# Fitting a nanobody to a bacterial BON domain protein

A surface that mixes acids, bases and exposed hydrophobic side chains poses an awkward chemical problem: a binder has to cover the oily parts while compensating every polar group it takes away from water. The site studied here, formed mainly by helices and strands of a bacterial BON domain-containing protein, was such a surface. All structures and binding effects described below were inferred by computation, not observed in experiments.

The target sequence was: MVFSRSYAWPLALASLFCASACDPVTLAVGTGVVVGAAAAEDRGVSGVYSDTKIRTQINYRWLKHESILMDRLTLSVQDGQVVLTGVVEEPALKEKAVSLIQDVPGITHIIDEIKIGPPETFNDYSRDAWITTKVRSQIFLDKKVASRNYSIRTVGRVVYIMGTAKDSAELARVVAHASSVSGVKEVINYTAVKD

The starting nanobody (VHH) was: QVQLVESGGGLVQAGDSLRLSCAASGLTLLIQVMGWFRQAPGREREFVASIRVFSGSTYGTDSVKGRFAISRDNAKNTMYLQMNSLKPEDTAVYYCAASRDSRGGEDYDYWGQGTQVTVSS

Predicted complex (target, then binder):
């Protein structure tokens, strides 16, 4: 049976392929904690806010009420879907990051991929930035991928892919690019496939 | 949405100092990190230093540590790079950059035009 909906098939097969002499790269479908937003309506009805306005409101609330979040977290907003990545020291900060923004107008879903751990060092940022740059470059140079439809983020050598894939073949190419970059531990896919 | 303009580059002798400025304008609430990059002829662009807009925390690469200092005037939305004890190896085009996320190192969204710094031996 073929799983064309970007679920288990790419994850299982990709995680089994590792060039000799390297760590295996784990491919996962994004299953991070989904926290309900105040707007539980159909996207078409609730889509009056631009992603820029959503991002600005989130930044304002974090700055006003818990400014350390501005230093620790990376925010991705696309079509009202918010993905939070980064590392905070305490579970209370992770909870507060979400609770401060749950009712921002225009948010459809909040995906919480915040990890609990020690503060990231600049070497951590630099390594992750290099990975993100390489993935974006490979996707951009691939004529069969509409690179503008994807958001790529790397935290702790885990590559998060967000956006919309034209079809399963395009998604497979993007996942392959991300998995091929040296230092990647895991690829987590949050893209939608248009079928 | 955000514009960055560098100034302060020029020709100096080894051991001299220069101060670069980067003025930010537009939707500056979007900016969480500002940084300096440099690119010498025939080399890849490299990170020099960064500053977190809201906390003021700074970082600089080992090759400039102790010689360069990054700072920011929040009221003017202007970032500075004070470059002391300049070496011929510091010769490059220096770029101001800004990022919408806290990490800075992986997603600089806005770039200036660059300013030339030349250090003669």
């Amino acid at each position: 049976m073929v799983f064309s909906r970007s679920y288990a098939w790419p994850l299982a097969l990709a995680s089994l392929f590792c060039a000799s002499a390297c760590d295996p790269v784990t491919l996962a479908v994004g299953t991070g904690v989904v926290v309900g937003a105040a707007a539980a309506e159909d996207r078409g009805v609730s889509g009056v806010y631009s992603d820029t306005k959503i991002r600005t409101q989130i930044n304002y609330r974090w700055l006003k009420h818990e400014s350390i979040l501005m230093d620790r977290l990376t925010l991705s907003v696309q079509d009202g879907q918010v993905v939070l990545t980064g590392v905070v020291e305490e579970p209370a900060l992770k909870e507060k990051a979400v609770s401060l923004i749950q009712d921002v107008p225009g948010i459809t879903h909040i995906i919480d991929e915040i990890k609990i751990g020690p503060p990231e060092t600049f070497n951590d940022y630099s390594r992750d930035a290099w990975i993100t740059t390489k993935v974006r470059s490979q996707i951009f140079l691939d004529k069969k991928v509409a690179s503008r439809n994807y958001s790529i983020r790397t935290v702790g050598r885990v590559v998060y892919i967000m956006g919309t894939a034209k079809d399963s073949a395009e998604l497979a190419r993007v996942v392959a690019h991300a998995s091929s970059v040296s230092g990647v531990k895991e690829v987590i896919n949050y893209t939608a496939v248009k079928d | 949405q955000v514009q960055l303009v560098e100034s302060g580059g020029g020709l100096v002798q080894a051991g001299d100092s220069l101060r670069l400025s980067c003025a930010a304008s537009g939707l500056t609430l979007l900016i969480q990190v500002m940084g300096w990059f440099r690119q010498a002829p025939g080399r890849e662009r490299e990170f020099v230093a960064s500053i977190r807009v809201f906390s003021g925390s700074t970082y600089g690469t080992d090759s400039v540590k102790g010689r360069f200092a990054i700072s920011r005037d929040n009221a003017k939305n202007t970032m500075y790079l004070q470059m002391n004890s300049l070496k011929p190896e510091d010769t490059a085009v220096y770029y101001c950059a800004a990022s919408r996320d806290s990490r800075g190192g992986e997603d600089y969204d806005y770039w200036g035009q660059g300013t030339q710094v030349t250090v003669s031996s």

Each candidate carried one replacement in the parent sequence, meaning the best design up to that point. Numbering runs sequentially along each chain, without an antibody scheme, and CDR1 to CDR3 are the nanobody's binding loops.

1. Arg52→Gly removed a CDR2 side chain that lay against target Asp71 and Tyr125, hydrogen bonding to the tyrosine and to the aspartate's backbone. The replacement was expected to reduce affinity sharply. No reliable bound arrangement emerged, probably because glycine could supply none of these interactions and also loosened the loop.

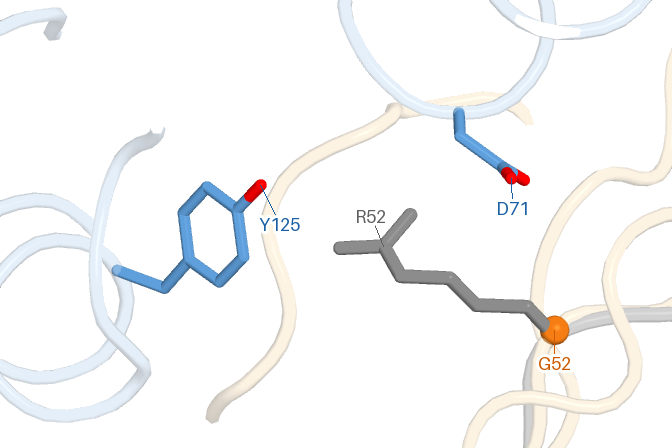
Arg52→Gly is overlaid on the parent's pose, with the old side chain in gray, the new residue in orange, and target Asp71 and Tyr125 in blue. The close-ups each come from a single predicted structure, whose polar contacts are dashed; only those that persist from model to model count as bonds in the text.

2. Gln32→Phe altered a CDR1 residue that hydrogen bonded to target Asn59 and rested on Met70. This candidate was expected to have greatly reduced affinity, and it could not be placed on the target with confidence. A rigid ring with no polar tip may have been a poor match for the space beside Asn59.

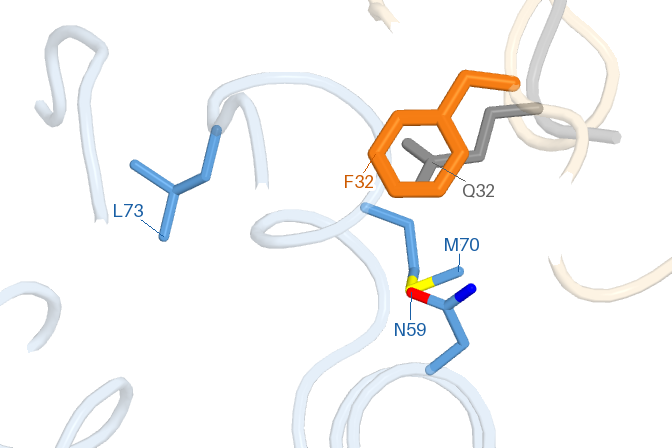
Gln32→Phe is shown with target Asn59, Met70 and Leu73.

3. In CDR3, Arg103→Phe replaced a residue that formed salt bridges with target Glu120 and Asp128 and leaned on Thr74, Tyr125 and Val155. The expected effect was reduced affinity. The ring retained contact with Thr74 and Tyr125, but that apparently could not make up for the lost charge pairing and reach.

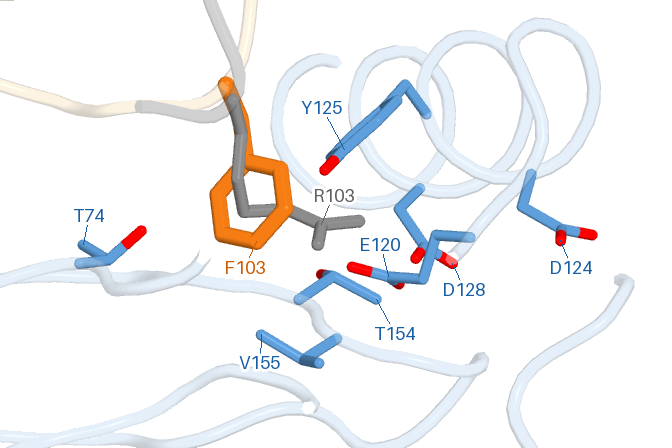
Arg103→Phe appears among target residues including Thr74, Glu120, Tyr125 and Asp128.

4. Asp107→Glu lengthened a CDR3 acid that paired with target Arg136 and Arg153. Affinity was expected to stay about the same, so the parent sequence was retained. Glutamate preserved the salt bridges and added contact with target Thr132, suggesting that the flexible arginines could accommodate either length.

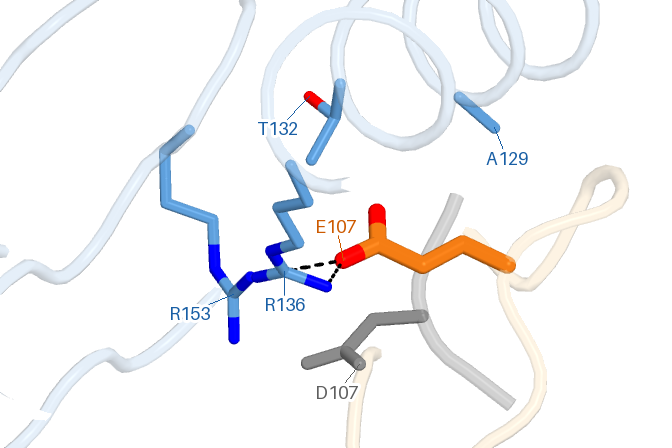
Asp107→Glu is shown with target Ala129, Thr132, Arg136 and Arg153.

5. Glu106→Asp shortened the neighboring CDR3 acid, which sat against target Ala129. No real change in affinity was expected, and the replacement was set aside. Aspartate only grazed Ala129, which implied that the original contact had contributed little.

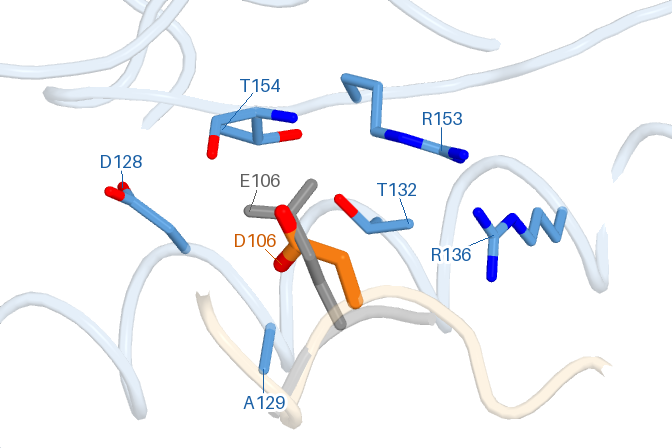
Glu106→Asp is drawn near target residues including Asp128, Ala129 and Arg153.

6. Tyr59→Trp enlarged a CDR2 aromatic residue that rested on target Phe122. This was expected to leave affinity essentially unchanged, and tyrosine stayed. Tryptophan touched target Tyr125 as well as Phe122, so there seemed to be room for a larger ring but little reward for the extra contact.

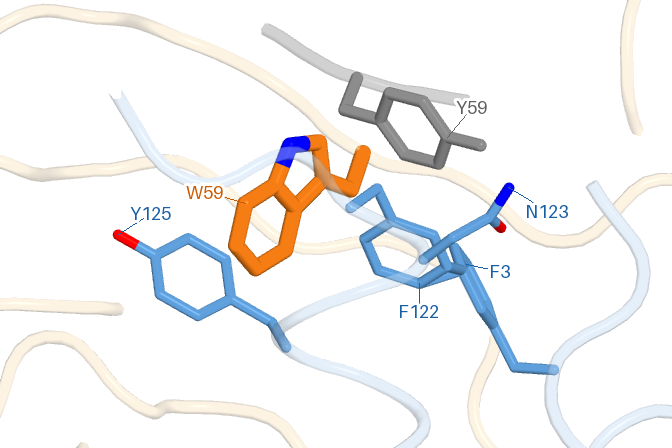
Tyr59→Trp appears with target Phe3, Phe122, Asn123 and Tyr125.

7. Ser102→Glu changed a small CDR3 residue that lay against target Asp71 and hydrogen bonded to the backbone of Leu73. A large reduction in affinity was expected. The candidate had no dependable binding pose, plausibly because a long, negative side chain was forced into a tight space beside the target's own acid.

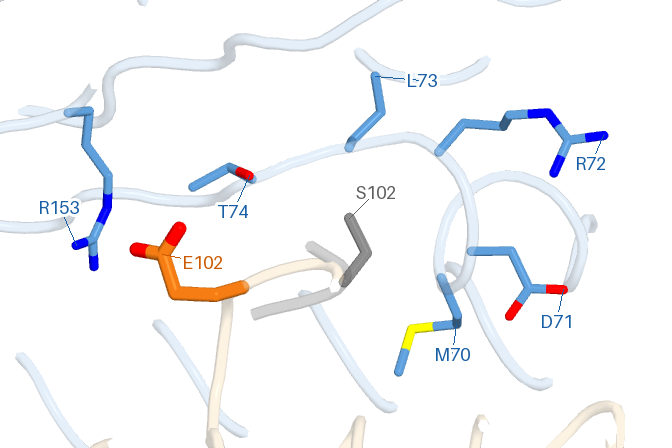
Ser102→Glu is overlaid on the parent's pose near target Asp71, Arg72, Leu73 and Thr74.

8. Gln32→Lys put an amine in place of the CDR1 amide that contacted target Asn59 and Met70. It was expected to enhance affinity, and this candidate became the parent sequence. Lysine likewise bonded to Asn59 and lay on Met70, so the contacts alone did not explain the gain. Unlike phenylalanine, it did preserve a flexible chain ending in a hydrogen bond donor.

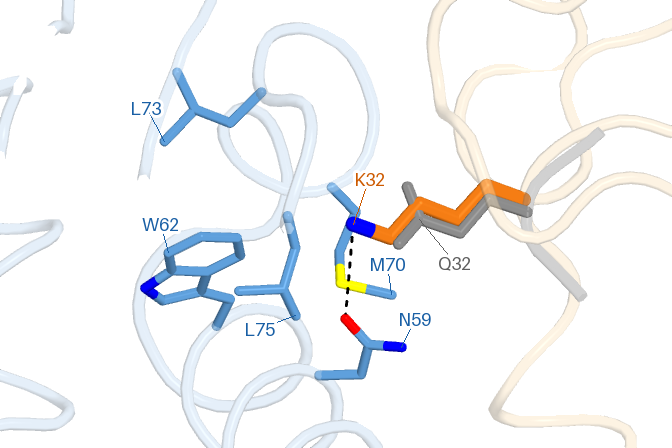
Gln32→Lys is shown with target Asn59, Trp62, Met70, Leu73 and Leu75.

9. Leu27→His replaced a CDR1 residue that only brushed target Thr52. Relative to the new parent sequence, it was expected to reduce affinity. Histidine made the same marginal contact, leaving no obvious cause at the interface. Leucine may instead have helped support the shape of its own loop.

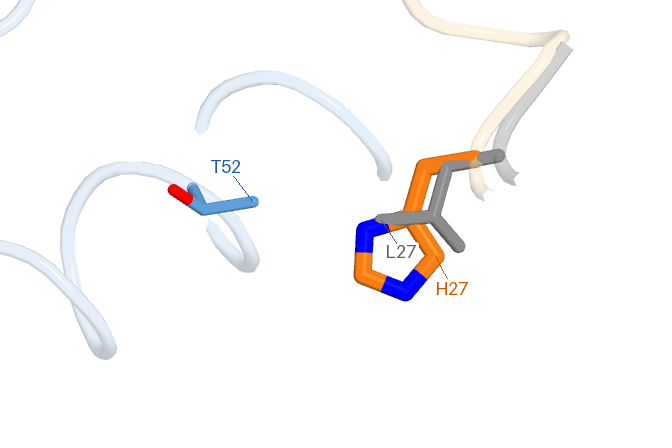
Leu27→His is drawn beside target Thr52.

10. In CDR2, Ser55→Lys exchanged a hydroxyl that hydrogen bonded to target Asp71 for a long, basic side chain. Reduced affinity was expected. Lysine lay against Asp71 without forming a salt bridge and came close to target Arg72, so the likely costs were the lost hydrogen bond and repulsion between positive charges.

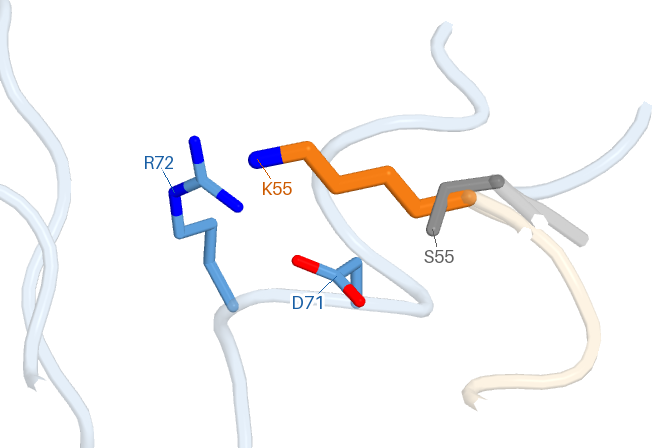
Ser55→Lys appears with target Asp71 and Arg72.

11. Phe54→Glu replaced the CDR2 ring that covered target Leu63 and Met70. The change was expected to reduce affinity severely, and no convincing complex was obtained. These nonpolar helix residues presumably offered a carboxylate nothing in return for the water it would have to shed.

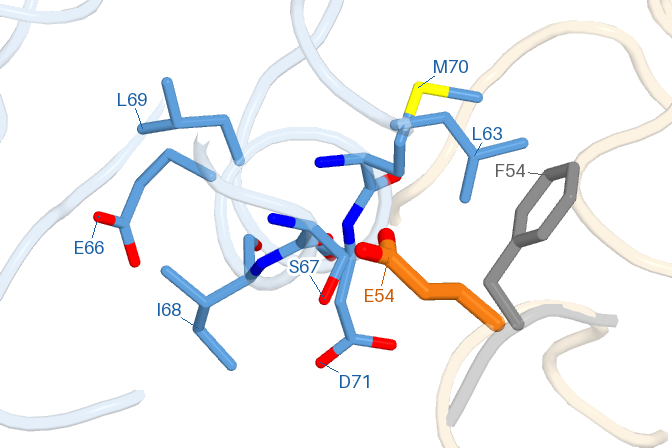
Phe54→Glu is overlaid on the parent's pose near target Leu63, Glu66, Met70 and Asp71.

12. Arg103→Thr shortened the CDR3 residue that, in this parent sequence, paired with target Glu120 and Asp128 and touched Tyr125 and Val155. Affinity was expected to hold roughly steady, and arginine was kept. Threonine scarcely reached Tyr125, but binder Asp101 gained a salt bridge with target Arg55, which may have offset the lost interactions.

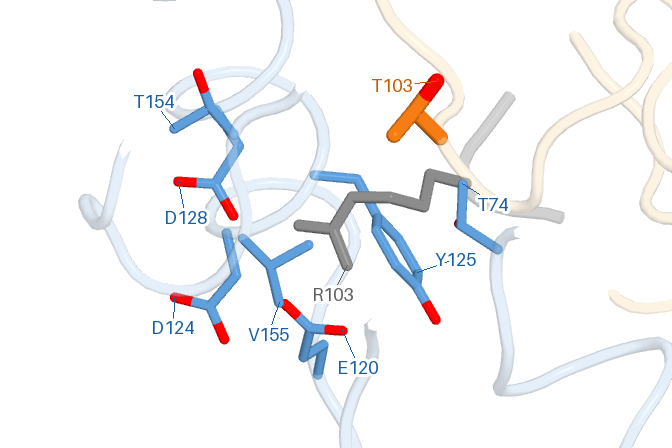
Arg103→Thr is shown among target residues including Glu120, Tyr125, Asp128 and Val155.

13. Gly104→Ala added a methyl group at a CDR3 position with no consistent target contact. The replacement was expected to enhance affinity and joined Lys32 in the parent sequence. Alanine merely skimmed target Tyr125, but binder Arg103 gained a hydrogen bond to target Thr74 and contact with Gly86, while binder Asp107 lost its salt bridge to target Arg153. The benefit was probably indirect, with alanine restricting the loop's backbone to a useful shape.

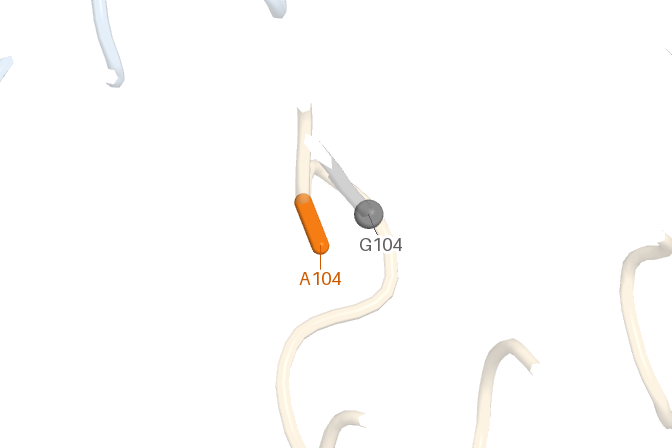
Gly104→Ala is shown with no target residue close enough to be drawn.

14. Phe54→Pro placed a compact ring at the CDR2 position facing target Leu63 and Met70. Expected affinity was about the same, so phenylalanine remained. Proline still touched those residues, although hydrogen bonds elsewhere shifted or were lost. Together with the glutamate result, this suggested that nonpolar character mattered more here than aromaticity.

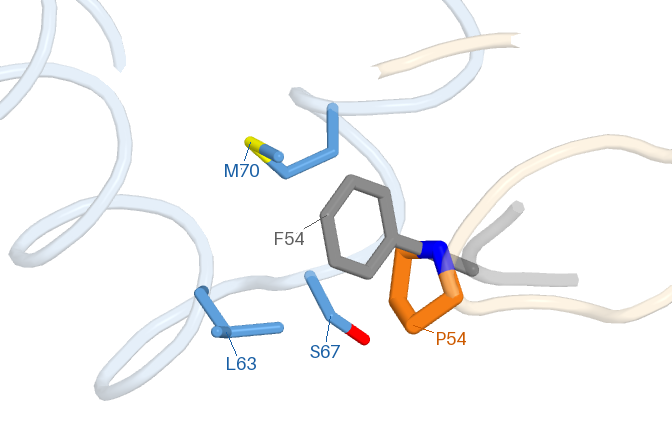
Phe54→Pro appears with target Leu63, Ser67 and Met70.

15. Arg103→Ile replaced an arginine that now hydrogen bonded to target Thr74 and the Thr154 backbone, paired with Glu120 and Asp128, and touched Gly86, Tyr125 and Val155. This was expected to reduce affinity. Isoleucine kept only the Tyr125 contact, and binder Arg52 lost its hydrogen bond to that tyrosine. As with phenylalanine, no compensating salt bridge appeared, which may be why both fared worse than threonine.

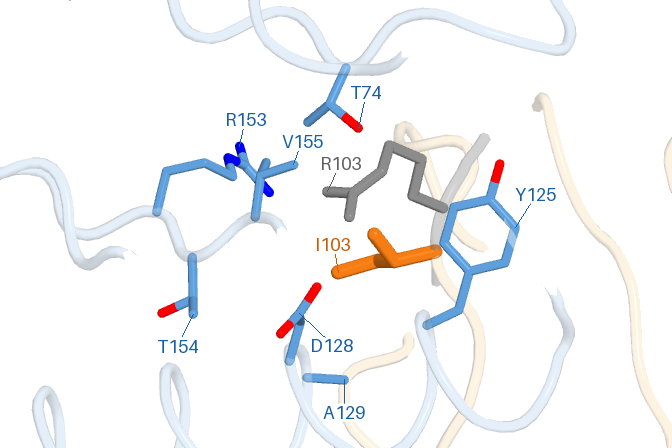
Arg103→Ile is drawn with target residues including Thr74, Tyr125, Asp128 and Thr154.

16. Ser102→Pro altered the CDR3 serine that sat against target Asp71 and by now hydrogen bonded to the backbones of Asp71 and Leu73. Enhanced affinity was expected, and proline was carried into the parent sequence. It gave up those bonds and nestled against the same residues, while binder Leu29 lost contact with target Asn59 and Tyr60. A snug fit and a stiffer loop plausibly outweighed the losses.

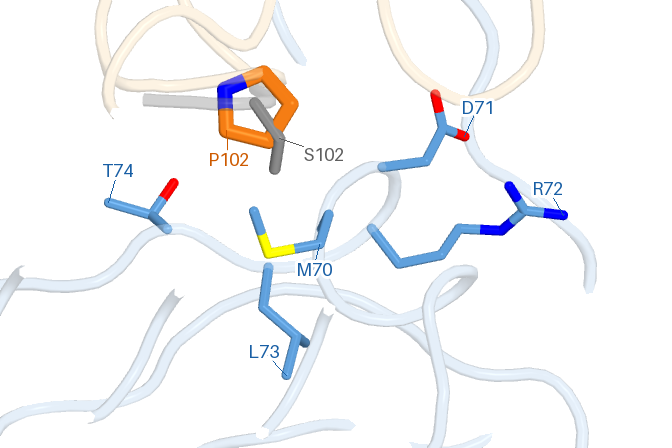
Ser102→Pro is shown with target Met70, Asp71, Arg72, Leu73 and Thr74.

17. Pro102→Gln swapped that proline, seated on target Asp71 and Leu73, for a longer, neutral amide. It was expected to reduce affinity greatly. Yet glutamine hydrogen bonded to target Thr74 and to the backbones of Arg72 and Leu73. Its binder neighbors, Asp101 and Arg103, each lost some packing, hinting that length was a problem here, as it may have been for glutamate.

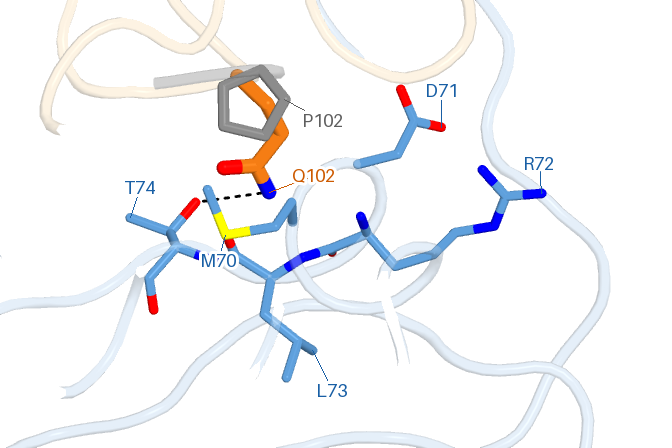
Pro102→Gln appears beside the target stretch from Met70 to Thr74.

18. Asp101→Ser removed the charge from a CDR3 residue that formed a salt bridge with target Arg153 and both touched and hydrogen bonded to Thr74. The candidate was expected to have reduced affinity and was not kept. Serine maintained the Thr74 interactions, pointing to the missing salt bridge as a likely cause, though binder Arg103 also lost its hold on target Thr74 and Gly86.

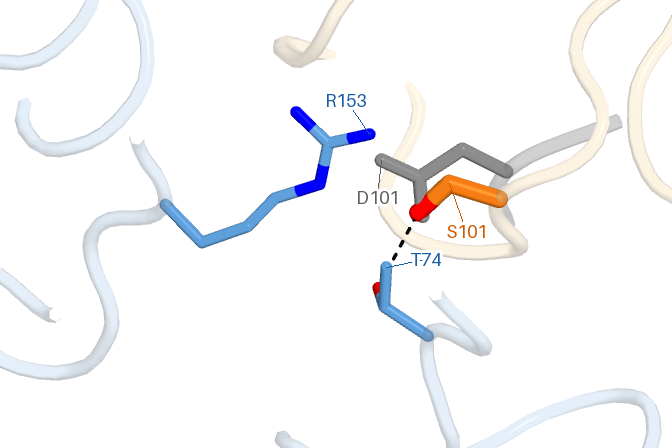
Asp101→Ser is shown with target Thr74 and Arg153.

The best design overall was candidate 16, carrying Gln32→Lys/Ser102→Pro/Gly104→Ala. Together these replacements were expected to enhance affinity greatly over the starting nanobody, and the interface was predicted with confidence.

Its sequence was: QVQLVESGGGLVQAGDSLRLSCAASGLTLLIKVMGWFRQAPGREREFVASIRVFSGSTYGTDSVKGRFAISRDNAKNTMYLQMNSLKPEDTAVYYCAASRDPRAGEDYDYWGQGTQVTVSS

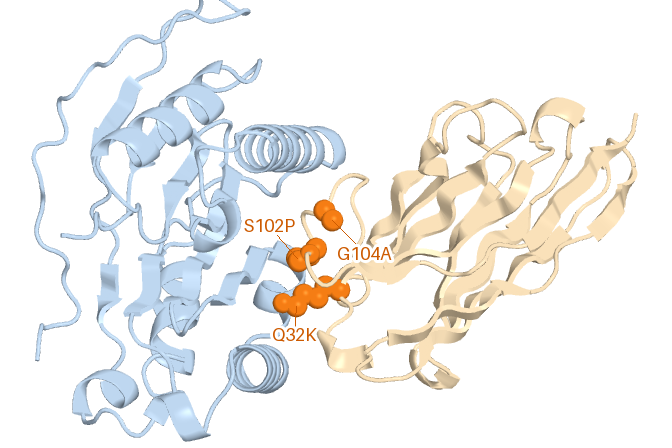
The whole final complex is shown with the target in pale blue, the binder in pale orange, and the side chains that differ from the start as orange spheres.

Along the target's helices, the predictions favored a flexible hydrogen bond donor at binder position 32, with lysine the best tried, facing target Asn59 and Met70. In CDR2 they favored Arg52 spanning target Asp71 and Tyr125, a nonpolar residue at 54 over target Leu63 and Met70, and the small, polar Ser55 beside target Asp71. Binder Phe47 and Tyr59 covered target Phe122, with tryptophan equally acceptable at 59.

In CDR3, the predictions favored an acid at 101 for target Arg153, a compact proline at 102 against target Asp71 and Leu73, and alanine over glycine at 104. Arginine suited position 103, where it reached target Glu120 and Asp128, although threonine did about as well in an earlier parent sequence. Either acid served at binder positions 106 and 107.

The predictions disfavored phenylalanine at binder position 32, glycine at 52, an acid at 54 and long side chains at 102 most strongly. Histidine at 27, lysine at 55, serine at 101 and bulky hydrophobic residues at 103 were also unfavorable. Overall, they rewarded matched local chemistry and, apparently, a restrained CDR3 more than the mere addition of contacts.